# Fitting a minibinder to a PemK/MazF toxin

The surface this binder covers has a largely hydrophobic patch of strands in the middle, an aromatic-tipped terminal helix beside it, and charged and polar groups around the rim. It belongs to a PemK/MazF family toxin from a type II toxin-antitoxin system of Paenibacillus.

Target sequence: MAITGNIQRGSIVYIELSPQAGYEQGGRRPALVVSDGIVNPGTLAQKFAAIVPLANTKREYPYHVPVPENEIEINHPEEGVVFLTGQALCEQVKALDMNQRNADVVGQVDITSEFYKKVIAIVRSIFF

The 78-residue starting binder: MDEIDKAILKFGKKKGIDEKLAKNAVRFYAMSDDFQNYLRSRLEVASKKNPDKLEEEKEKLAEIAMKFFLNLLGIKFQ

A model of the two together, with the target as the first chain:
């Protein structure tokens, strides 16, 4: 089990998520890293990061942020280089163990982008 | 309220962190099963191996939790 790539703010990871609400298939889903993963728990295997799940939903909801079309390239684990689609589900932000959940870094969002800034603003509004 | 939650709130009060913000850290970790399980596991080990230092360990774990939460929000913690 190994994390591939460098997990940092703006990283896009495919990660084992379970369970999700609704009619989810389960299994590996894309997610956006919104923390530095600064927790050092005293073991080399522990790499916690806060993530916002990405999903292909058309539901309008104030805490969802659309991924900009044709802008963010990822190296999809099965389909190769594709553009990221869907929405960031900011209300589902959570801290997960990147090693335990077999996280693979597949891309990077520019943390100065409007998309990332909006995600962070909503996450902060949930907890401020 | 479990022992980690209490420790987070106590740590926040000690460091002058706004009470609402500290309660939101507790709420965030209620959504973060992996990290909460990690903290509980560390506390369980401490209670068995170093019971005389248990309160000190609780404070260390609360600091770890608070630092991570504040990092998420972009708040610098010193």
């Amino acid at each position: 089990m190994a994390i591939t790539g460098n997990i940092q703010r703006g990283s896009i990871v495919y990660i084992e998520l379970s369970p999700q609400a609704g009619y989810e298939q389960g299994g590996r889903r894309p997610a956006l890293v919104v923390s530095d993963g600064i927790v050092n728990p005293g073991t080399l295997a522990q790499k916690f990061a806060a993530i916002v799940p990405l999903a292909n939903t058309k539901r309008e909801y104030p805490y969802h942020v659309p991924v900009p079309e044709n802008e963010i390239e990822i190296n999809h684990p099965e389909e190769g280089v594709v553009f990221l689609t869907g929405q960031a589900l900011c209300e589902q932000v959570k801290a997960l163990d990147m090693n335990q959940r077999n996280a693979d870094v597949v891309g990077q969002v520019d943390i100065t982008s409007e998309f990332y800034k909006k995600v962070i603003a909503i996450v902060r509004s949930i907890f401020f | 309220m479990d022992e980690i939650d209490k420790a987070i709130l106590k740590f926040g009060k000690k460091k002058g962190i706004d009470e609402k913000l500290a309660k939101n850290a507790v709420r965030f970790y209620a959504m973060s099963d992996d990290f909460q399980n990690y903290l509980r596991s560390r506390l369980e080990v401490a209670s068995k191996k170093n019971p005389d230092k248990l309160e000190e360990e609780k404070e260390k774990l609360a600091e770890i939790a608070m630092k991570f939460f504040l990092n998420l929000l972009g708040i610098k913690f010193q």

All structures and binding outcomes here are computed, and none has been checked by experiment. Each variant is built on the current lead, the best design so far, and compared with it.

## The central strands and their rim

The first change is F35R. In the starting binder, F35 sits in helix 3, against the target's F48 and A95. There is reason to expect that F35R makes binding much weaker. No reliable bound arrangement emerges, probably because a charged side chain is costly to bury on this hydrophobic patch.

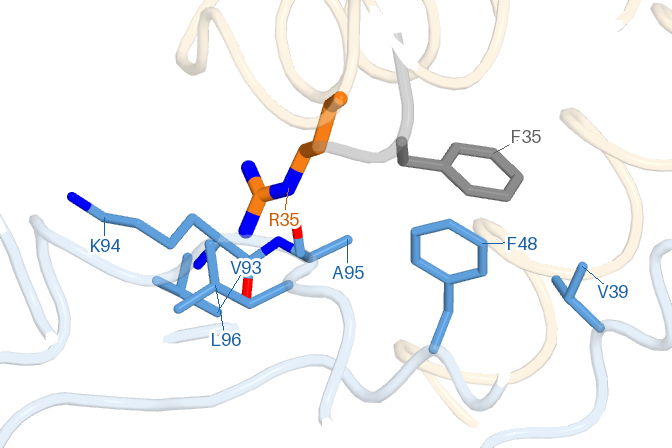
F35R laid onto the earlier pose, with the old side chain gray, the new one orange and target residues, including F48 and A95, blue. These views use one predicted model apiece and draw its polar contacts as dashes; a bond that most other predictions lack is treated as absent in the text.

Next come N24K, D34W, Y38V and L72W together. N24 hydrogen-bonds to the backbone of target F127, D34 forms a salt bridge with target R101, Y38 leans on target F48, and L72 meets target V34 and V123. If these changes are made, the binder is predicted to bind far worse. It cannot be placed with confidence. Lost polar bonds and crowding are plausible causes, but no change can be singled out.

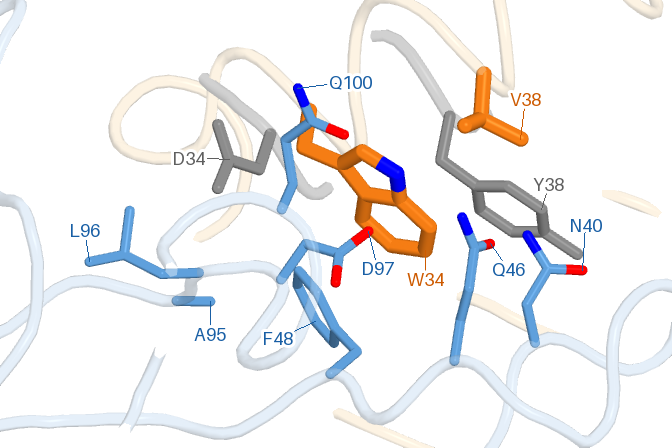
D34W and Y38V near target F48, L96 and D97.

F68I shrinks a helix 4 residue whose ring lies across target F48, A49, A50 and A95. Put simply, the modelled binder sticks much less tightly. I68 reaches only target V39, and binder M31 loses target F127. In this setting, the ring seems necessary to hold helix 4 against the strands.

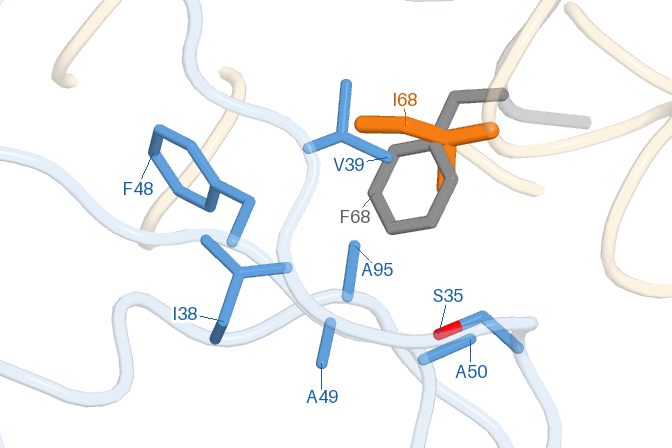
F68I among target V39, F48, A50 and A95.

Another variant combines R27V, F28H, F68M and G74F. In helix 2, R27 bonds to the backbone of target I126, while F28 spans target V93, K94, A95 and F127. F68 covers the strands, and loop residue G74 grazes target R124. The predicted consequence is weakened binding.

V27 loses steady contact and H28 keeps only target F127. M68 meets target I38, F48 and A95, and F74 finds target R9 and I120. The losses along helix 2 may outweigh these new contacts.

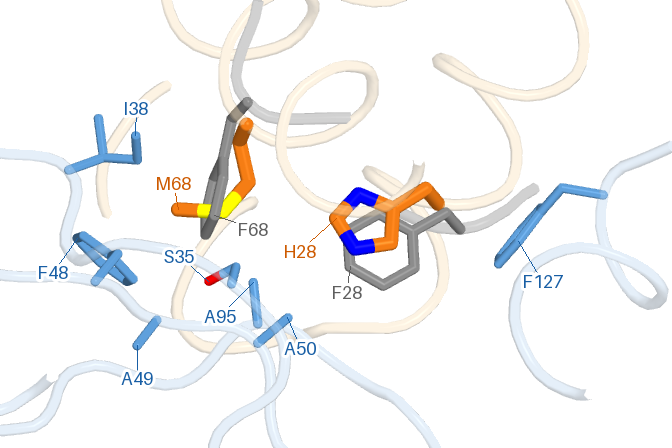
F68M and F28H with target I38, F48, A95 and F127.

F28W enlarges the ring that bridges the target's V93 to A95 stretch and its F127. Here's the takeaway: predicted binding holds about steady. W28 gains target A50 and trades its packing against target V93 for a hydrogen bond to that residue's backbone. The site apparently accepts a larger aromatic without rewarding it, so the lead keeps F28.

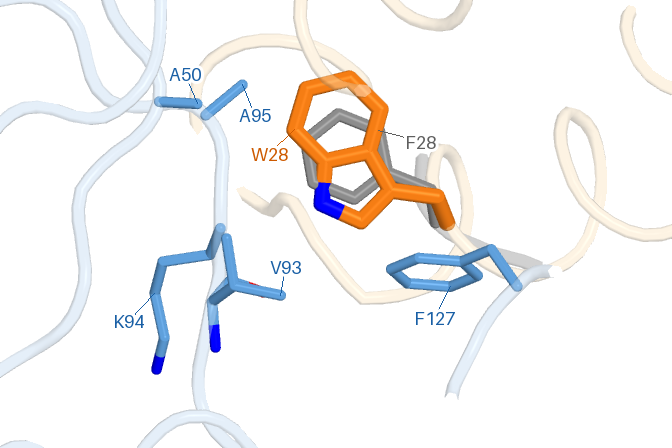
F28W beside target A50, V93 and F127.

D34R reverses a charge in helix 3, where D34 rests against target L96, bonds to the backbone of target D97 and pairs with target R101. Per the model, this probably lowers affinity sharply. No dependable complex is found. Arginine would be expected to repel target R101, and it cannot accept hydrogen bonds as aspartate does.

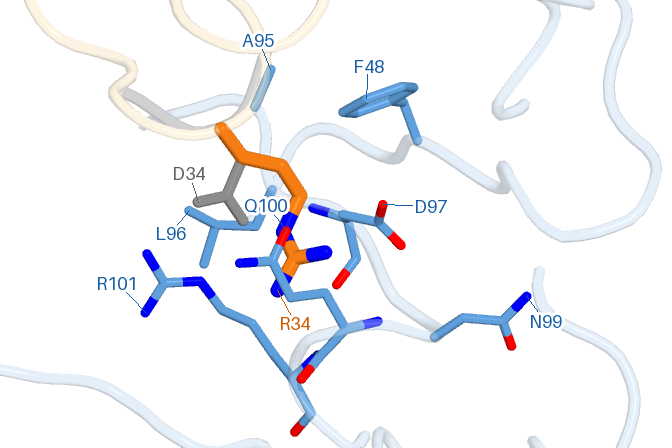
D34R laid onto the earlier pose, near target D97 and R101.

L21I, N24I, F35T and F69W arrive together. L21 skims target F127 and F128, N24 bonds to the backbone of target F127, F69 touches the same residue, and F35 covers target F48 and A95. We can expect much weaker binding from this set. I21, I24 and W69 all contact the target's aromatic tip, but the N24 hydrogen bond is gone and T35 hardly reaches the strands. Either loss could matter.

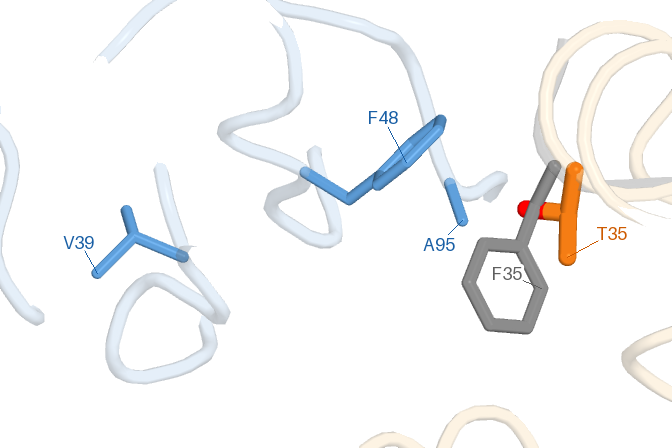
F35T facing target V39, F48 and A95.

F28M puts a flexible chain in place of the ring that touches target V93, K94, A95 and F127. Put simply, the binder is predicted to stick far less tightly. M28 touches the same residues, so the contacts don't explain the drop. Perhaps a flat, rigid ring fills this space in a way methionine cannot.

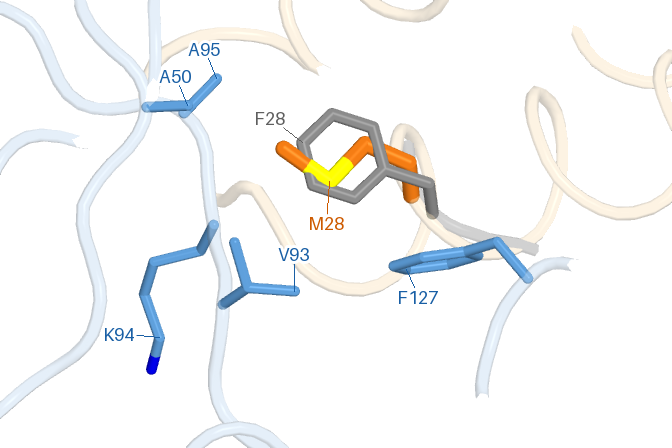
F28M against target V93, K94, A95 and F127.

## Helices 3 and 4 along the target's loops

The next variant carries F35L, K48R, I64F and N71D. F35 lies on target F48 and A95, while binder K48 has no steady partner. In helix 4, I64 touches target V39, and N71 hydrogen-bonds to target R9 and D36. The computed consequence is strengthened binding, and all four changes pass into the current lead.

F64 now reaches target I38, N40 and F48. D71 forms a salt bridge with target R9, despite sitting near the like charge of target D36. L35 keeps target A95, and R48 stays out of the interface. The salt bridge and the new aromatic contacts are both plausible contributors, though this variant cannot separate them.

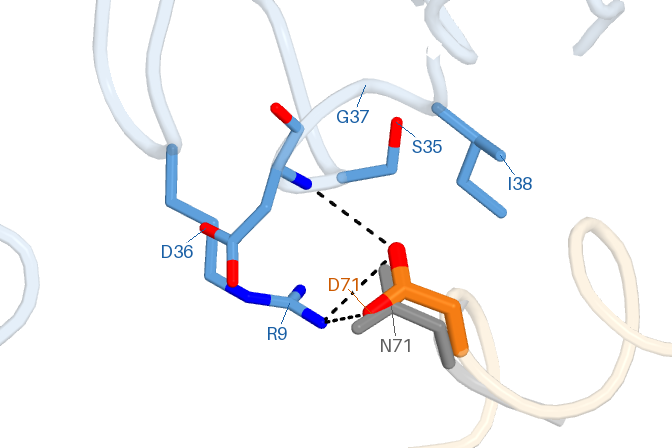
N71D beside target R9, S35 and D36.

S32V, L35Y, L73S and I75K are made on this new lead. S32 bonds to the backbone of target A95, which L35 also touches. L73 nestles against target R124, F127 and F128, and I75 meets target F128. The takeaway is that predicted binding deteriorates badly.

V32 cannot make the serine's hydrogen bond. S73 keeps its backbone bond to target R124 but rests only against target F128, and K75 loses steady contact. Y35 reaches target F48 as binder F64 loses it. Making hydrophobic positions polar may be part of the cost.

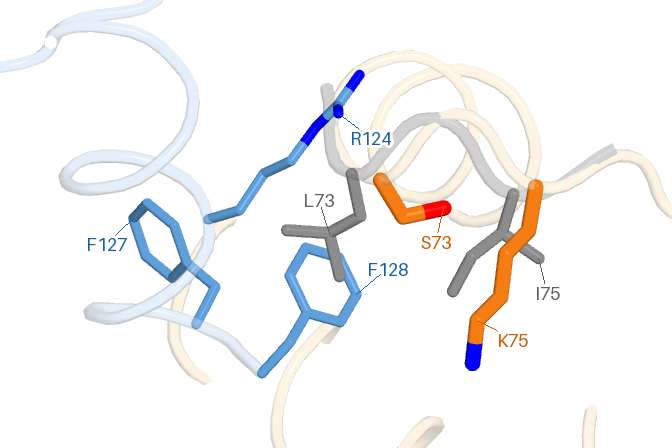
L73S and I75K near target R124, F127 and F128.

F68I returns, now in a lead where F68 touches target I38, F48, A49 and A95. Per the model, it probably boosts affinity, and it joins the current lead. I68 keeps target I38 and F48, binder L35 shifts from target A95 to F48, and binder D71 settles against target S35 and D36.

The same change was very damaging in the starting design, so its effect depends on its neighbors. One reading is that, with binder F64 now covering target F48, a smaller residue at 68 lets helix 4 sit closer to the loop.

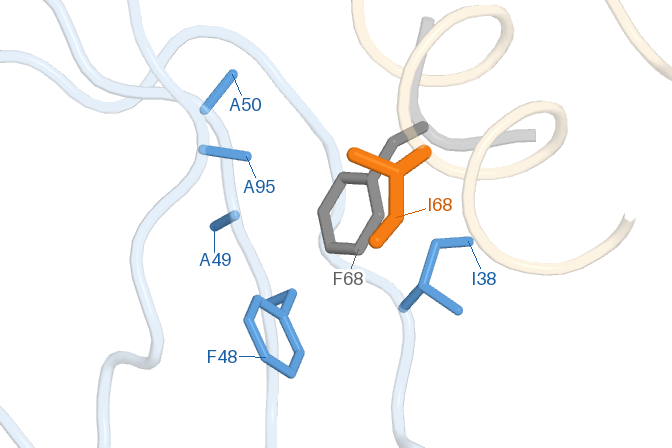
F68I with target I38, F48 and A95.

Y38M replaces a helix 3 tyrosine that now hydrogen-bonds to target N40 and lies against target F48. If this change is made, the binder is expected to bind about equally well. M38 touches both residues without the hydrogen bond, which suggests that the bond adds little. The lead keeps Y38.

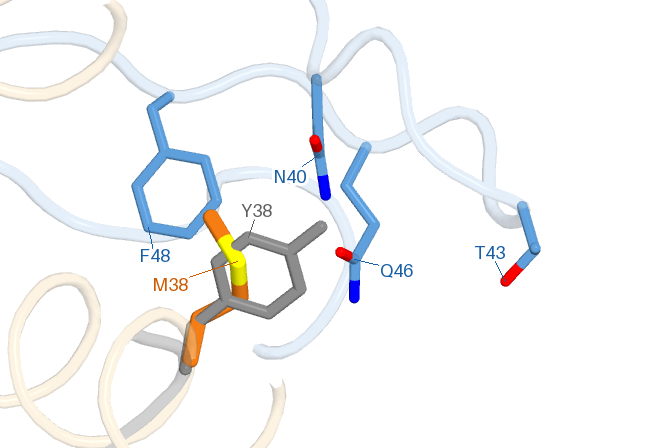
Y38M next to target N40 and F48.

D71Y replaces the aspartate that pairs with target R9 and bonds to the backbone of target D36 and G37. There is reason to expect far weaker binding. Y71 only brushes target S35, and the polar network disappears. A bulky, neutral ring seems a poor match for this loop.

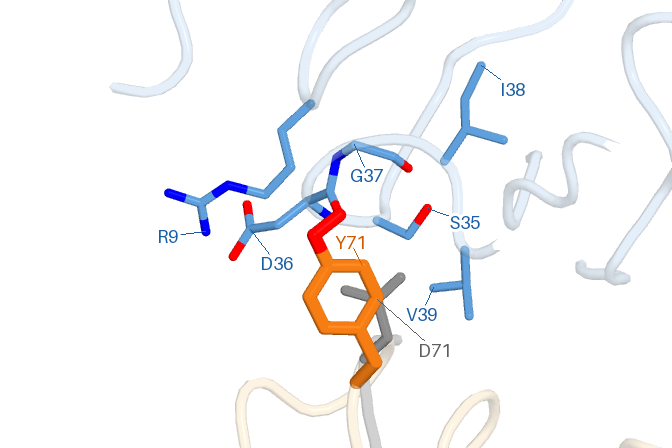
D71Y by target R9, S35, D36 and G37.

D52G, F64L, D71N and F77L come as a set. Loop residues D52 and F77 have no lasting target contact, F64 covers target I38, N40 and F48, and D71 holds the salt bridge. With these changes, the binder is predicted to bind worse. L64 touches only target P41. N71 still bonds to target D36 but lacks the salt bridge and the bond to target G37. The changes at 64 and 71 are the likelier causes, in unknown shares.

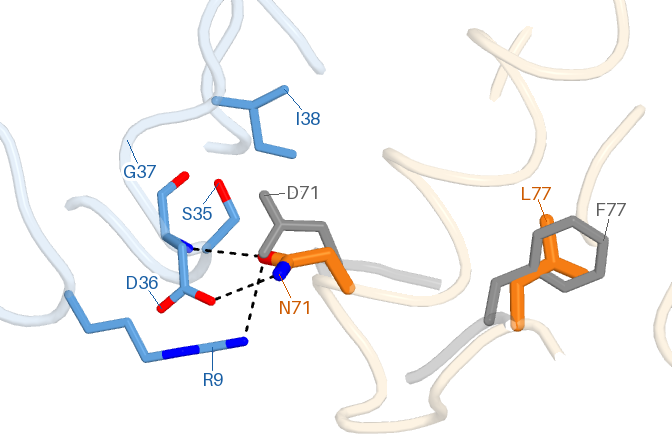
D71N and F77L, with target R9, D36 and G37.

## The terminal helix and the neighboring loops

F69V trims a helix 4 ring that rests on target F127. Put simply, the modelled binder sticks less tightly. V69 still touches target F127, but binder R27 loses its bond to target I126, and binder M31 loses target V93. The larger residue may help hold helix 2 in position.

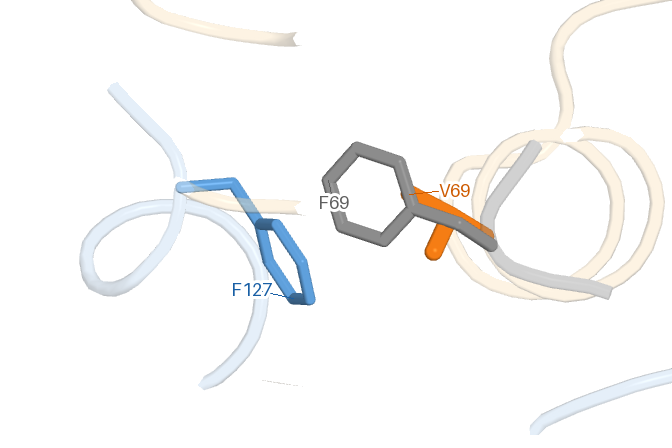
F69V beside target F127.

D71E lengthens the side chain that links target R9 to the loop around target D36, while keeping its charge. The predicted consequence is weakened binding. E71 still bonds to the backbone of target D36 and G37 and remains near the negative charge of target D36, but it no longer engages target R9. Reach appears to matter as well as charge.

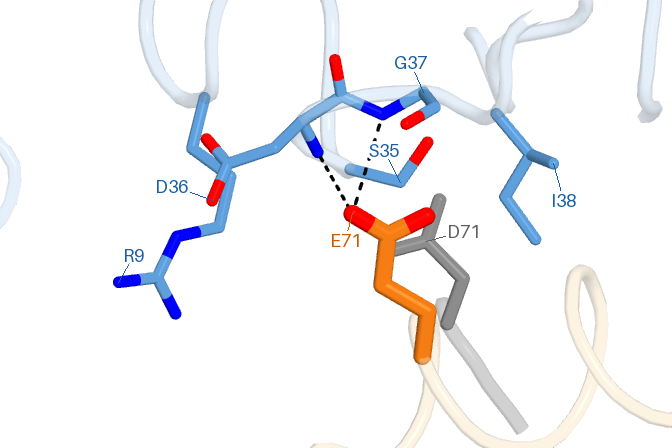
D71E with target R9, D36 and G37.

Another variant combines K20V, D71Y, L72V and L73W. K20 grazes target F128, D71 pairs with target R9, L72 sits among target V34, A50, V123 and F127, and L73 touches target F128. Here's the takeaway: computed binding deteriorates greatly.

V20 makes no steady contact, Y71 loses the salt bridge, and V72 scarcely reaches its pocket. W73 spreads over the target's terminal helix, apparently without compensating. D71Y was very harmful alone and could account for much of this.

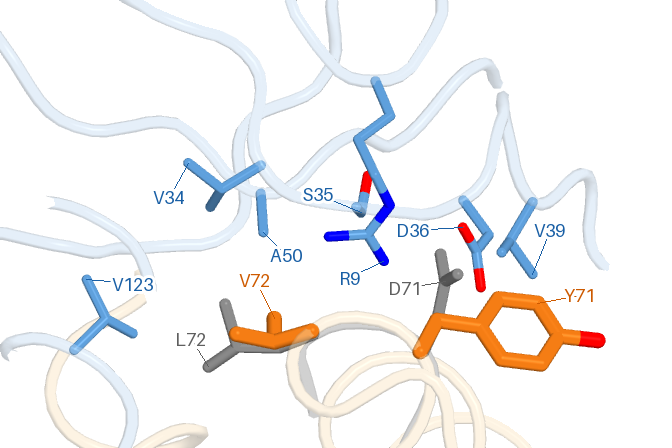
D71Y and L72V near target R9, V34, D36 and V123.

F28Y, Y38R, L73F and I75V are tried together. F28 bridges the strands and target F127, Y38 meets target N40 and F48, L73 touches target F128, and I75 now has no steady partner. Per the model, this set probably lowers affinity a great deal.

Y28 adds a bond to the backbone of target A95, R38 bonds to target Q46 instead of N40, F73 covers more of the terminal helix, and V75 stays clear. Binder L72 loses target V34, but the contacts offer little explanation for so large a drop.

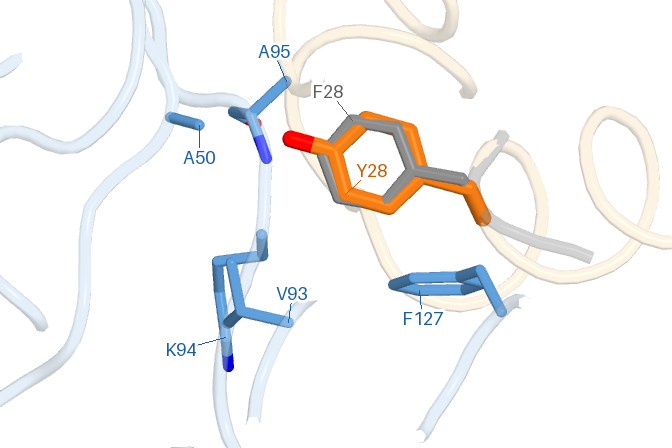
F28Y with target V93, K94, A95 and F127.

K67I, I68L, L72D and L73M all fall in helix 4. K67 skims target I38, I68 meets target I38 and F48, L72 fills the pocket by target V34 and V123, and L73 touches target F128. There is reason to expect much weaker binding. I67, L68 and M73 keep or extend their contacts, whereas D72 retains only target A50. A charge in a hydrophobic pocket is the likeliest cause, though it is not tested alone.

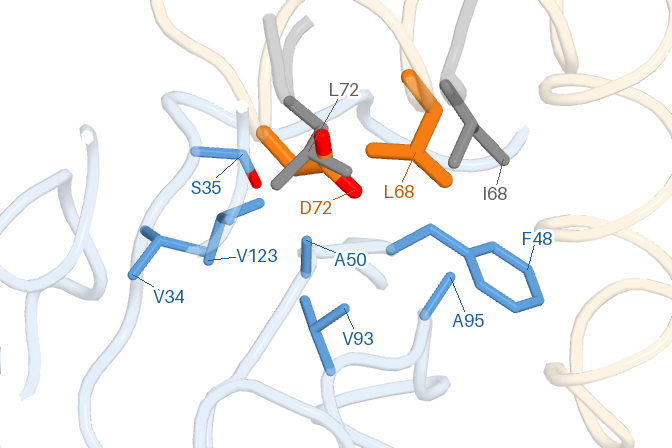
L72D and I68L among target V34, F48, A50 and V123.

## What this surface wants

The best design overall carries F35L, K48R, I64F, F68I and N71D. It is predicted to bind far better than the start, with a confidently modelled interface.

Final sequence: MDEIDKAILKFGKKKGIDEKLAKNAVRFYAMSDDLQNYLRSRLEVASRKNPDKLEEEKEKLAEFAMKIFLDLLGIKFQ

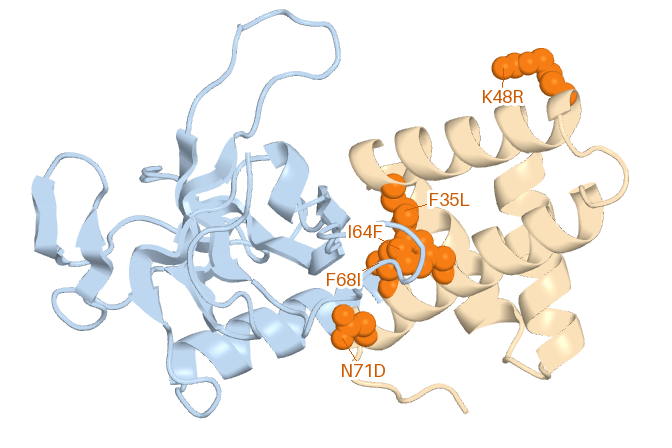
The final complex, with the target pale blue, the binder pale orange and side chains that differ from the start as orange spheres.

The predictions favor a hydrophobic center with well-placed rings. Binder position 28 wants phenylalanine or tryptophan between the strands and target F127, and position 69 prefers phenylalanine to valine. Around target F48, the favored combination is binder L35, F64 and I68, with tyrosine or methionine at 38. Isoleucine at 68 helps only once the other changes are present. The best design also keeps leucines at 72 and 73, against the target's terminal helix.

At the rim, the predictions favor aspartates at binder positions 34 and 71, paired with target R101 and R9 respectively. Binder N24, R27 and S32 hydrogen-bond to the target's backbone and seem worth keeping, although none is changed alone.

The predictions argue against arginine at binder position 34 or 35, methionine at 28, and glutamate or tyrosine at 71. Less directly, they also discourage shrinking L72 or making position 72 or 73 polar.